# Side-chain replacements in an antibody Fv against holo-[acyl-carrier-protein] synthase

The starting design was an antibody Fv that sat against bacterial holo-[acyl-carrier-protein] synthase mainly through its heavy-chain loops. All structures and binding effects described here came from computation rather than measurement.

Target sequence: MIVGTGVDLAEVDRIQRSIERYGDKFIKRIYTPGEIAYVERKANKFERYAARFAAKEAGMKAIGTGWRHGVRWQDFEVANLRTGKPTLLLHGVAARYAEKLGVKNIALSITHTAALGMAHVILEN

Starting design: VH: QVQLVQSGAEVKKPGSSVKVSCKASGGSSLFAPFSWVRQAPGQGLEYLGYIVPLQEYTNYNEKFKGRVTITADKSTSTAYMELSSLRSEDTAVYYCARKNPEDDDDNFSLGVWGQGTMVTVSS VL: DVVMTQSPLSLPVTLGQPASISCRSSQSLVNFFGNNYLNWFQQRPGQSPRRLIYKASNRDSGVPDRFSGSGSGTDFTLKISRVEAEDVGVYYCMQSDSQPLTFGQGTKLEIK

Co-folded model of the target and the binder:
């Protein structure tokens, strides 16, 4: 049974401007070391940062907490399975909320264009 | 109280493989990783990698990439570590470890340890 | 990989006296939120490692208050205010900031 769903769109130019203005302060506030290492090795890095920003926001919407109650951006981590398929790892307080919801399966879909990153998260018990 | 119970000691020949199990009891999280660490006799601690049971996401120490495989069974709260192409220098105690449930923002602080599994590689 | 360097590697101590172990990382272990992902472990002879300290200064449950951790960034210290006979063993620092997790070489504490 679906116990949560979230979707988000992130503007690539807004993410790019934040990175250009704040540098490591913005990046390290939002993204995990693993996400940074992955994105920095790829072309079109701002599109990939935007898509991951959208994935974290979608994950937060799916658990329903907002950026409150100790839920942090780095509690949501986009990682890639060996097949190349993205998945959403949950950490810390976000993981505890997901456990309270009885989450046993997480579905993640990510896409991007030059202008937008998008992510959709579905939580199932 | 999370407890980690590992499979028993093994004696292996060079070139073979070993598979060590680690069962979590007392409130196991599907979101928290199982980490694997080894210790050769008289030596320090060396990290092998981890698995997140929910997604079966793995991350291996590059030193062991190609020889180590970590798997998990969500239904039994058990993780497995398999090391192939064994050599005498792989003789070690192999530990599984996890975070304490109370550790909010550090999945890798390794607050709970299994009892260890001695793997001896000899001709 | 992050290199963790402990000092000293051998630490003979008189019962009842203080002990201090240093750990240095090759890069800062402070994340954006100000947490230091540095852990201390005790391994008594023949036993599994036991976590003493996490996030540089937080004492784990059941760890005596004579153990304390301090430091930030790259330089960390474990202190034992009054060494007891049961403190014999090897002490490891470990960084949990980045993969792979890495440990210091270990410090063997023994009663002289």
């Amino acid at each position: 049974m679906i116990v949560g769903t979230g979707v988000d769109l992130a503007e690539v130019d807004r993410i790019q401007r934040s990175i250009e203005r704040y540098g490591d302060k913005f990046i390290k506030r939002i993204y995990t070391p693993g996400e940074i290492a992955y994105v920095e090795r790829k072309a079109n890095k701002f599109e990939r940062y935007a898509a991951r920003f959208a994935a974290k926001e979608a994950g937060m919407k799916a658990i329903g907490t907002g950026w409150r109650h100790g839920v942090r951006w780095q509690d949501f981590e986009v990682a890639n399975l060996r097949t190349g398929k993205p998945t959403l790892l949950l950490h810390g307080v976000a993981a505890r909320y997901a456990e309270k919801l009885g989450v046993k399966n997480i579905a993640l879909s990510i896409t991007h264009t030059a202008a937008l990153g998008m992510a959709h998260v579905i939580l199932e018990n | 109280q999370v407890q980690l119970v590992q499979s028993g000691a093994e004696v292996k020949k060079p070139g073979s493989s070993v598979k060590v199990s680690c069962k979590a009891s007392g409130g196991s999280s599907l979101f928290a990783p199982f980490s694997w660490v080894r210790q050769a006799p008289g030596q320090g601690l060396e990290y092998l990698g981890y698995i997140v049971p929910l997604q079966e996401y793995t991350n291996y120490n590059e030193k062991f990439k190609g020889r180590v495989t970590i798997t998990a069974d969500k239904s039994t709260s058990t993780a497995y570590m398999e090391l192939s192409s064994l050599r005498s220098e792989d003789t070690a105690v192999y530990y599984c470890a996890r975070k304490n449930p109370e550790d909010d923002d550090d999945n890798f602080s390794l607050g709970v340890w299994g009892q260890g599994t001695m793997v001896t590689v000899s001709s | 990989d992050v290199v963790m360097t402990q000092s000293p590697l051998s630490l003979p101590v008189t019962l009842g006296q203080p002990a201090s172990i240093s750990c240095r990382s090759s890069q800062s272990l402070v994340n954006f939120f100000g947490n230091n992902y540095l852990n201390w472990f005790q391994q008594r002879p023949g036993q599994s490692p036991r976590r003493l300290i996490y996030k540089a200064s937080n004492r784990d449950s059941g760890v005596p208050d004579r153990f304390s951790g301090s430091g930030s960034g790259t330089d960390f210290t474990l202190k034992i205010s009054r060494v007891e006979a049961e403190d014999v063993g090897v002490y490891y620092c470990m960084q949990s900031d980045s993969q792979p997790l890495t440990f210091g070489q270990g410090t063997k504490l023994e009663i002289k």

Residues are numbered sequentially along each chain, and those not marked heavy or light belong to the target. In CDR-H1, heavy Phe31 lay in a largely nonpolar patch and heavy Ser29 hydrogen-bonded to Glu99. CDR-H2 set heavy Leu54, Gln55 and Tyr57 against the target's strands. In CDR-H3, heavy Asp104 paired with target Arg96, and heavy Asn107 hydrogen-bonded to His91. Light Phe32 and Phe33, in CDR-L1, rested on basic side chains. Each design was made from, and compared with, the best one so far, called the reference.

## Heavy Tyr57Ile

Isoleucine replaced heavy Tyr57, whose ring covered the strand residues Ala79, Asn80, Leu81 and Leu89. The design ranked worse, and the start remained the reference. It could not be placed reliably on the target, so its contacts were unknown. A shorter, branched side chain probably could not cover this surface as a flat ring did.

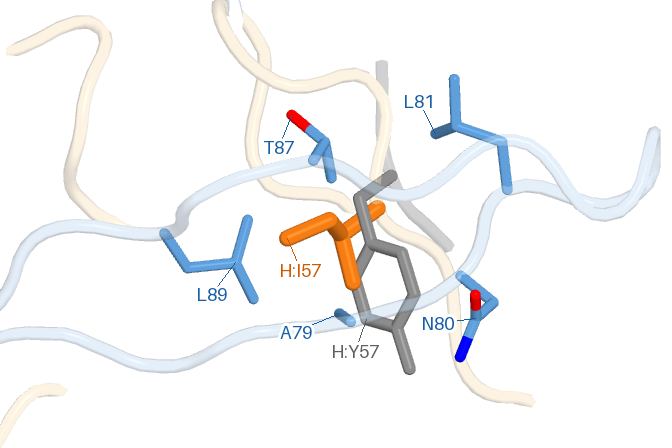
Heavy Tyr57Ile laid onto the reference pose near target Ala79, Asn80, Leu81 and Leu89, with the old side chain gray, the new one orange and target residues blue. In every panel, a dashed line is a polar contact in that particular model; the text counts only contacts that most of the models share.

## Heavy Asp104Leu and light Phe32Tyr

Heavy Asp104, which formed a salt bridge with Arg96 and a backbone hydrogen bond with Gly92, became leucine. Light Phe32, against Lys25, Lys28 and Arg29, became tyrosine. Predicted binding was far stronger, and this design became the reference.

The leucine lay against Gly92 and Arg96, the tyrosine kept Lys28 and Arg29, and heavy Asp105 gained a salt bridge with Arg72. Nonpolar packing beside Arg96 may have been worth more than the former charge pair, although neither replacement was tested alone.

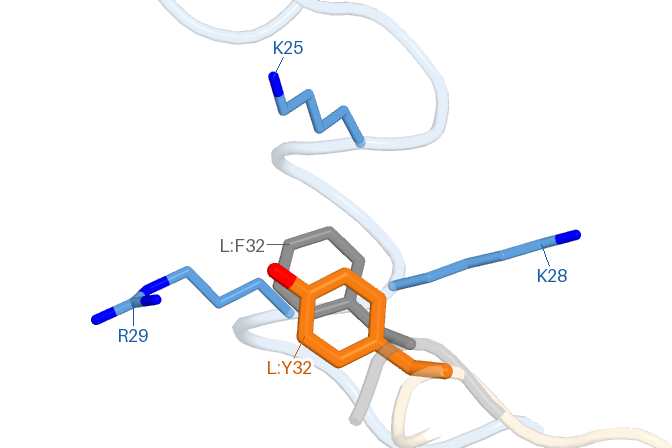
Light Phe32Tyr beside target Lys25, Lys28 and Arg29.

## Heavy Leu104Lys and light Phe33Asp

Lysine replaced heavy Leu104, which touched Gly92 and Arg96, and aspartate replaced light Phe33, which leaned on Arg72. The design ranked far lower and was dropped. The lysine met only Arg96, the aspartate hardly reached Arg72, and heavy Gln55 lost a hydrogen bond to Thr87. Both a positive charge beside Arg96 and reduced packing at Arg72 could have contributed.

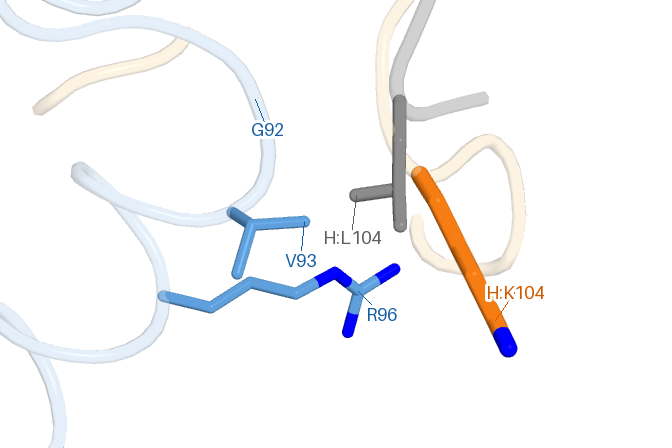
Heavy Leu104Lys with target Gly92, Val93 and Arg96.

## Heavy Glu102Tyr and light Tyr32Glu

Heavy Glu102, a CDR-H3 residue with no lasting target contact, became tyrosine, while light Tyr32, against the helical Lys28 and Arg29, became glutamate. Predicted affinity fell, and neither replacement was kept.

The new tyrosine also found no stable partner, and the glutamate only grazed Lys28. Heavy Leu104 lost Gly92, and heavy Asp105 lost its salt bridge. A complementary charge seemed a poor substitute for a ring lying along these long basic side chains.

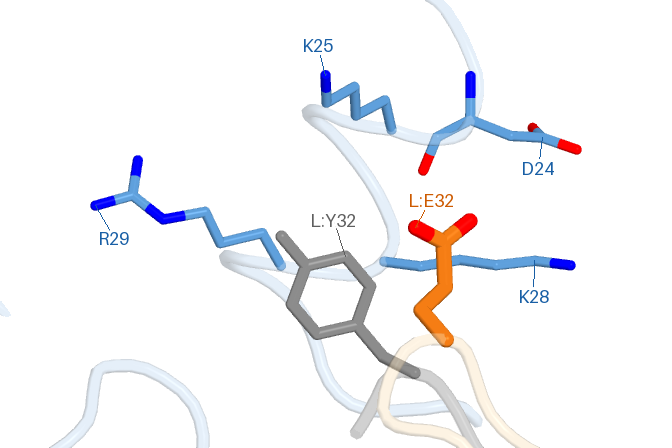
Light Tyr32Glu near target Asp24, Lys25, Lys28 and Arg29.

## Heavy Leu104Phe and heavy Asp105Gly

Phenylalanine replaced heavy Leu104 at Gly92 and Arg96, and glycine replaced heavy Asp105, the salt-bridge partner of Arg72. This design ranked far worse than the reference. The ring touched Arg96 but not Gly92, the glycine held no contact, and heavy Gln55 lost its hydrogen bond to Thr87. Poor fit of the ring, the missing charge pair and a more flexible loop were all plausible causes.

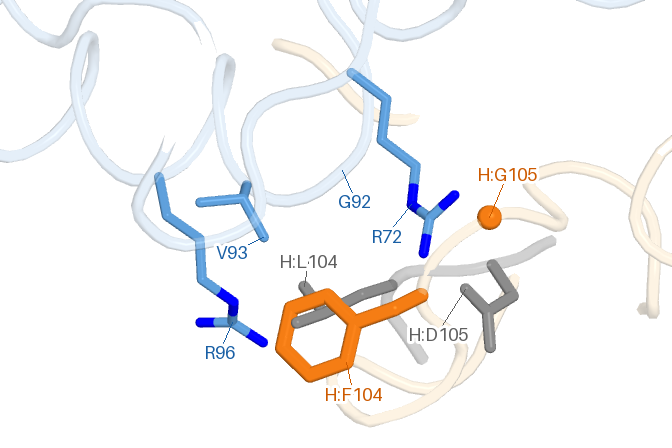
Heavy Leu104Phe and Asp105Gly with target Arg72, Gly92, Val93 and Arg96.

## Heavy Tyr57Arg and heavy Glu102Ala

Heavy Tyr57, on the strand surface around Leu81 and Leu89, became arginine, and the unengaged heavy Glu102 became alanine. Predicted binding was far weaker, and the reference stood. No dependable pose emerged. A charge on this mostly nonpolar surface was the likelier cause, though an effect of the alanine on CDR-H3 could not be excluded.

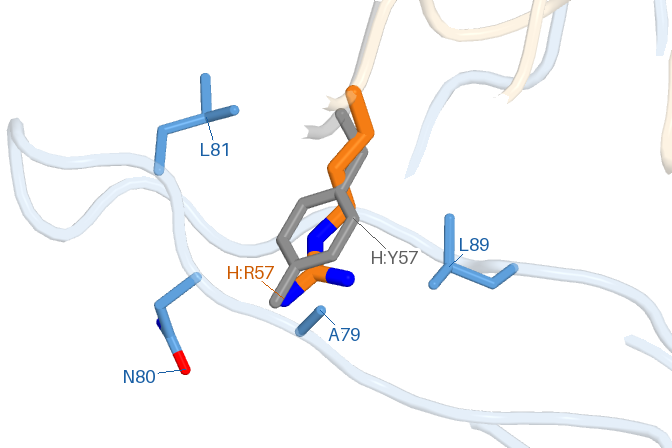
Heavy Tyr57Arg with target Ala79, Asn80, Leu81 and Leu89.

## Heavy Ser29Ile and heavy Tyr57Pro

Isoleucine replaced heavy Ser29, the hydrogen-bond partner of Glu99, and proline replaced heavy Tyr57 on the strands. The pair ranked far lower and was discarded. The binding geometry was uncertain, but proline removed the aromatic ring and may have distorted CDR-H2, while isoleucine lacked the serine hydroxyl.

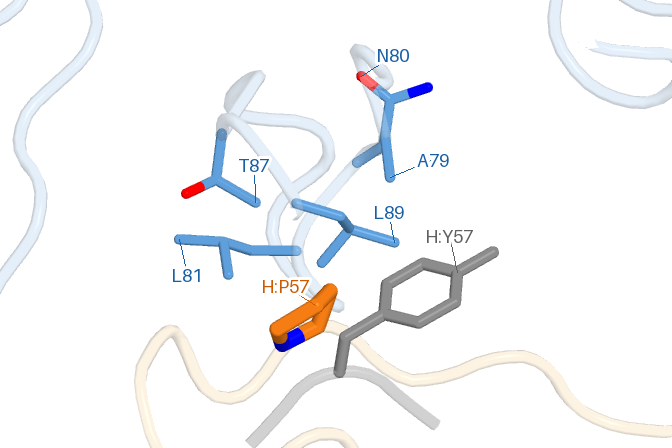
Heavy Tyr57Pro near target Ala79, Asn80, Leu81 and Leu89.

## Heavy Tyr57Phe

Phenylalanine at heavy position 57 removed only the hydroxyl from the ring covering Ala79, Asn80, Leu81 and Leu89. Predicted affinity was essentially unchanged, and tyrosine was retained. Phenylalanine touched the same residues, suggesting that the ring mattered here and the hydroxyl added little.

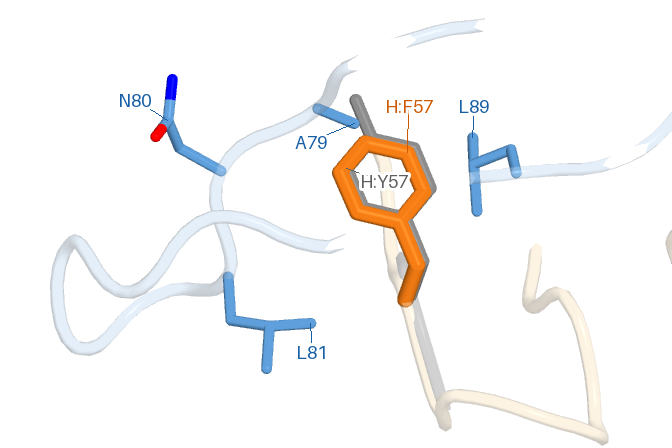
Heavy Tyr57Phe against target Ala79, Asn80, Leu81 and Leu89.

## Heavy Leu54Phe and heavy Gln55Trp

Heavy Leu54, against Lys104 and Ile106, became phenylalanine. Tryptophan replaced heavy Gln55, which touched Thr87 and Leu89 and hydrogen-bonded to Thr87 and the Leu88 backbone. The design ranked far worse, leaving the reference in place. Its position on the target was unresolved. Adjacent bulky rings may have crowded the strands, and tryptophan was unlikely to reproduce the glutamine's hydrogen bonds.

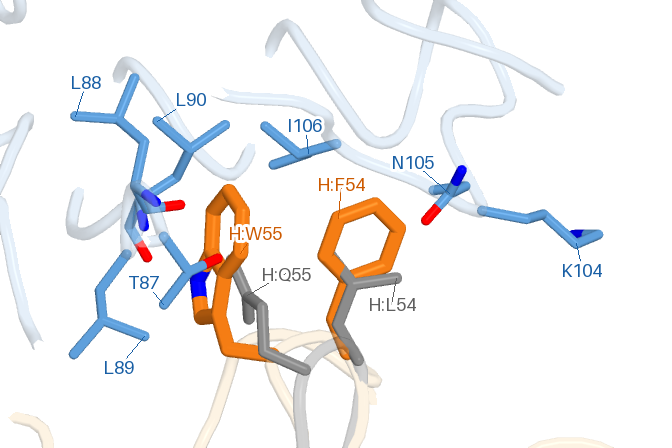
Heavy Leu54Phe and Gln55Trp laid onto the reference pose near target Thr87, Leu88, Leu89, Lys104 and Ile106.

## Light Phe33Leu

Leucine replaced light Phe33, which rested on the loop residue Arg72. Predicted affinity rose, and the design became the reference. Leucine kept the Arg72 contact, and neighbouring light Tyr32 now also reached Gln74. The smaller side chain may have let CDR-L1 settle closer to the target.

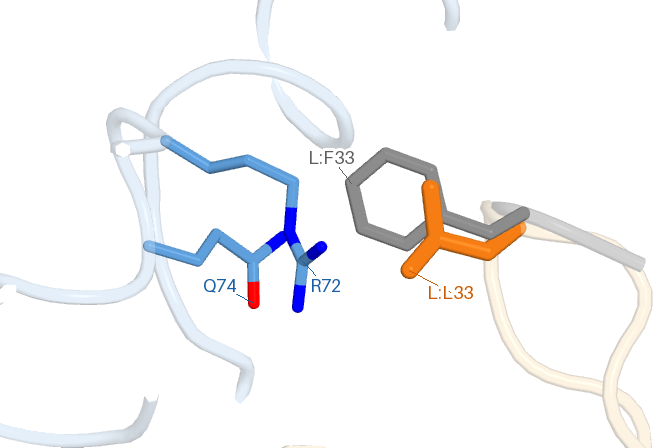
Light Phe33Leu with target Arg72 and Gln74.

## Light Asp97Tyr and light Ser98Tyr

Light Asp97 and Ser98, CDR-L3 residues without persistent target contacts, both became tyrosine. The design ranked higher and was carried forward as the reference. Both rings reached Pro33 in a target helix, while heavy Thr58 lost a hydrogen bond to Arg82. Aromatic rings pack well against proline, and the added surface probably outweighed that loss, although each tyrosine's share was unknown.

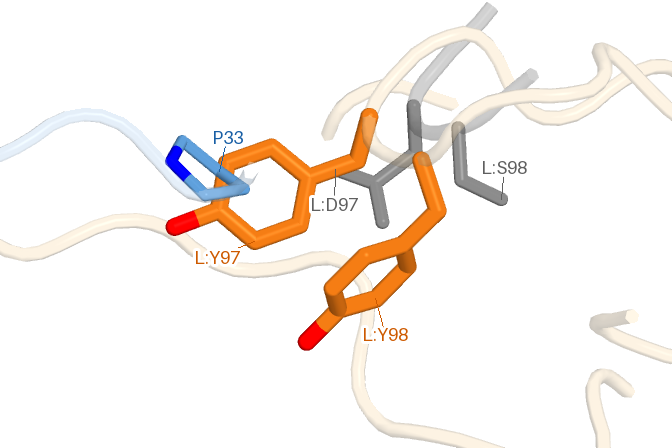
Light Asp97Tyr and Ser98Tyr beside target Pro33.

## Heavy Leu104Ile and light Leu33Arg

Heavy Leu104, at Gly92 and Arg96, became isoleucine, and light Leu33, at Arg72, became arginine. The design ranked about level with the reference and was not adopted. Isoleucine kept the leucine's contacts and added Val93, while the arginine lay against Arg72 despite their like charges. Either both replacements were tolerated, or a gain from one offset a cost from the other.

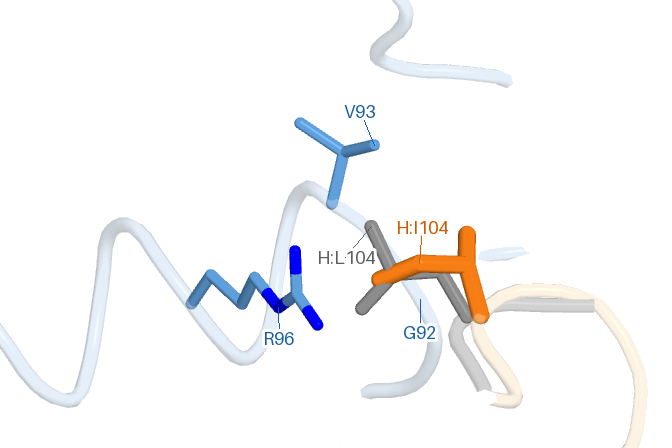
Heavy Leu104Ile with target Gly92, Val93 and Arg96.

## Heavy Phe31Lys and heavy Tyr57Ile

Lysine replaced heavy Phe31, which sat among Leu90, Ala95, Ala98, Glu99 and Val103, and isoleucine replaced heavy Tyr57 on the strands. Predicted affinity fell sharply, and the reference was kept. The model gave no trustworthy pose. Heavy Tyr57Ile alone had cost less in the starting design, which suggested a further penalty for putting a charge in the nonpolar patch.

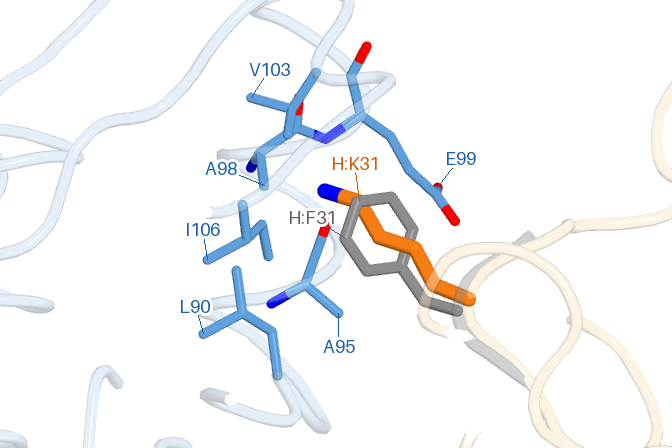
Heavy Phe31Lys laid onto the reference pose among target Leu90, Ala95, Ala98, Glu99 and Val103.

## Heavy Leu54Glu and light Leu33Phe

Heavy Leu54, against Lys104 and Ile106, became glutamate, and light Leu33, against Arg72, returned to phenylalanine. Predicted binding was far weaker, so both leucines stayed.

The glutamate touched Lys104, Asn105 and Ile106 and hydrogen-bonded to the backbone of Asn105 and Ile106. The phenylalanine still met Arg72, heavy Gln55 gained contact with Leu89, and heavy Lys74 bonded to the Lys104 backbone. These contacts did not explain the result. Undoing light Phe33Leu probably accounted for part of it, and stripping water from the glutamate may have added to the cost.

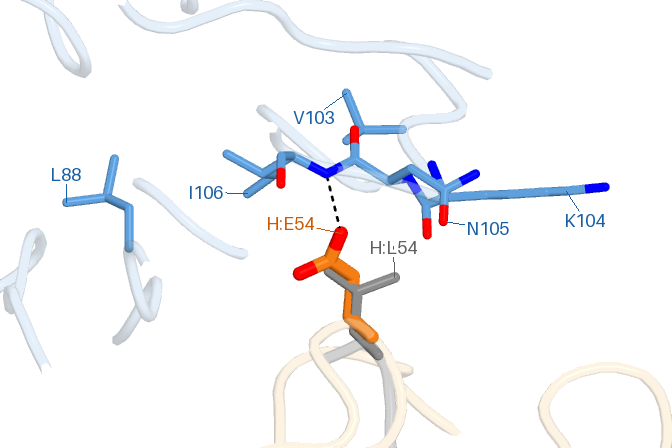
Heavy Leu54Glu beside target Lys104, Asn105 and Ile106.

## Heavy Ser29Asp and light Tyr97Phe

Aspartate replaced heavy Ser29, which hydrogen-bonded to Glu99, and phenylalanine replaced light Tyr97 on Pro33. The ranking hardly moved, and the reference remained. The aspartate made no lasting contact, while the phenylalanine stayed on Pro33. Neither hydroxyl appeared essential, unless opposing effects cancelled.

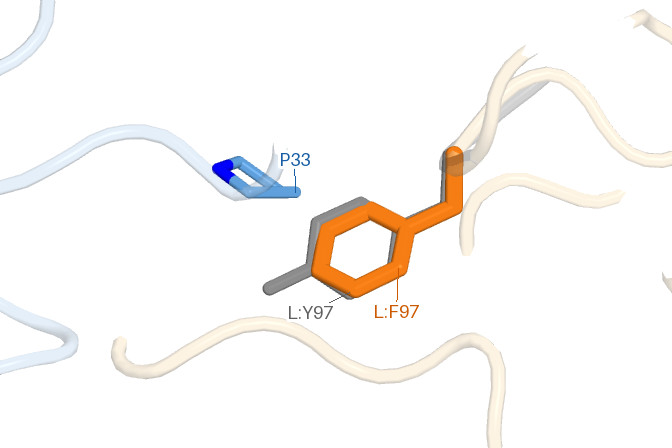
Light Tyr97Phe beside target Pro33.

## Final design and target preferences

The best design overall carried heavy Asp104Leu with light Phe32Tyr, Phe33Leu, Asp97Tyr and Ser98Tyr. It ranked far better than the start, and its interface was predicted with confidence.

Final design: VH: QVQLVQSGAEVKKPGSSVKVSCKASGGSSLFAPFSWVRQAPGQGLEYLGYIVPLQEYTNYNEKFKGRVTITADKSTSTAYMELSSLRSEDTAVYYCARKNPEDLDDNFSLGVWGQGTMVTVSS VL: DVVMTQSPLSLPVTLGQPASISCRSSQSLVNYLGNNYLNWFQQRPGQSPRRLIYKASNRDSGVPDRFSGSGSGTDFTLKISRVEAEDVGVYYCMQSYYQPLTFGQGTKLEIK

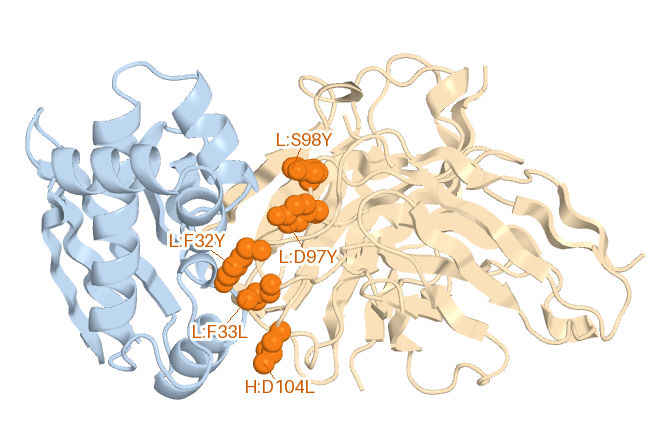
The whole final complex, with the target pale blue, the binder pale orange and side chains that differ from the start as orange spheres.

The predictions favored an aromatic ring, tyrosine or phenylalanine, at heavy 57 over the strands around Leu81 and Leu89. On evidence from paired replacements, they also favored phenylalanine at heavy 31 in the nonpolar patch, leucine at heavy 54 and a hydrogen-bonding glutamine at heavy 55. In CDR-H3, they preferred leucine or isoleucine at heavy 104 against Gly92 and Arg96, with aspartate at heavy 105 to pair with Arg72. On the light chain, they favored a ring at 32 along Lys28 and Arg29, leucine over phenylalanine at 33, and aromatics at 97 and 98 on Pro33.

The features to avoid, judging from the lower-ranked designs, were a nonaromatic residue at heavy 57, charge at heavy 31 or 54, bulky rings at heavy 54 and 55, lysine or phenylalanine at heavy 104, and glycine at heavy 105. Designs with acids at light 32 or 33 also ranked lower, so even on this basic surface the predictions generally favored well-fitted packing over simple charge matching.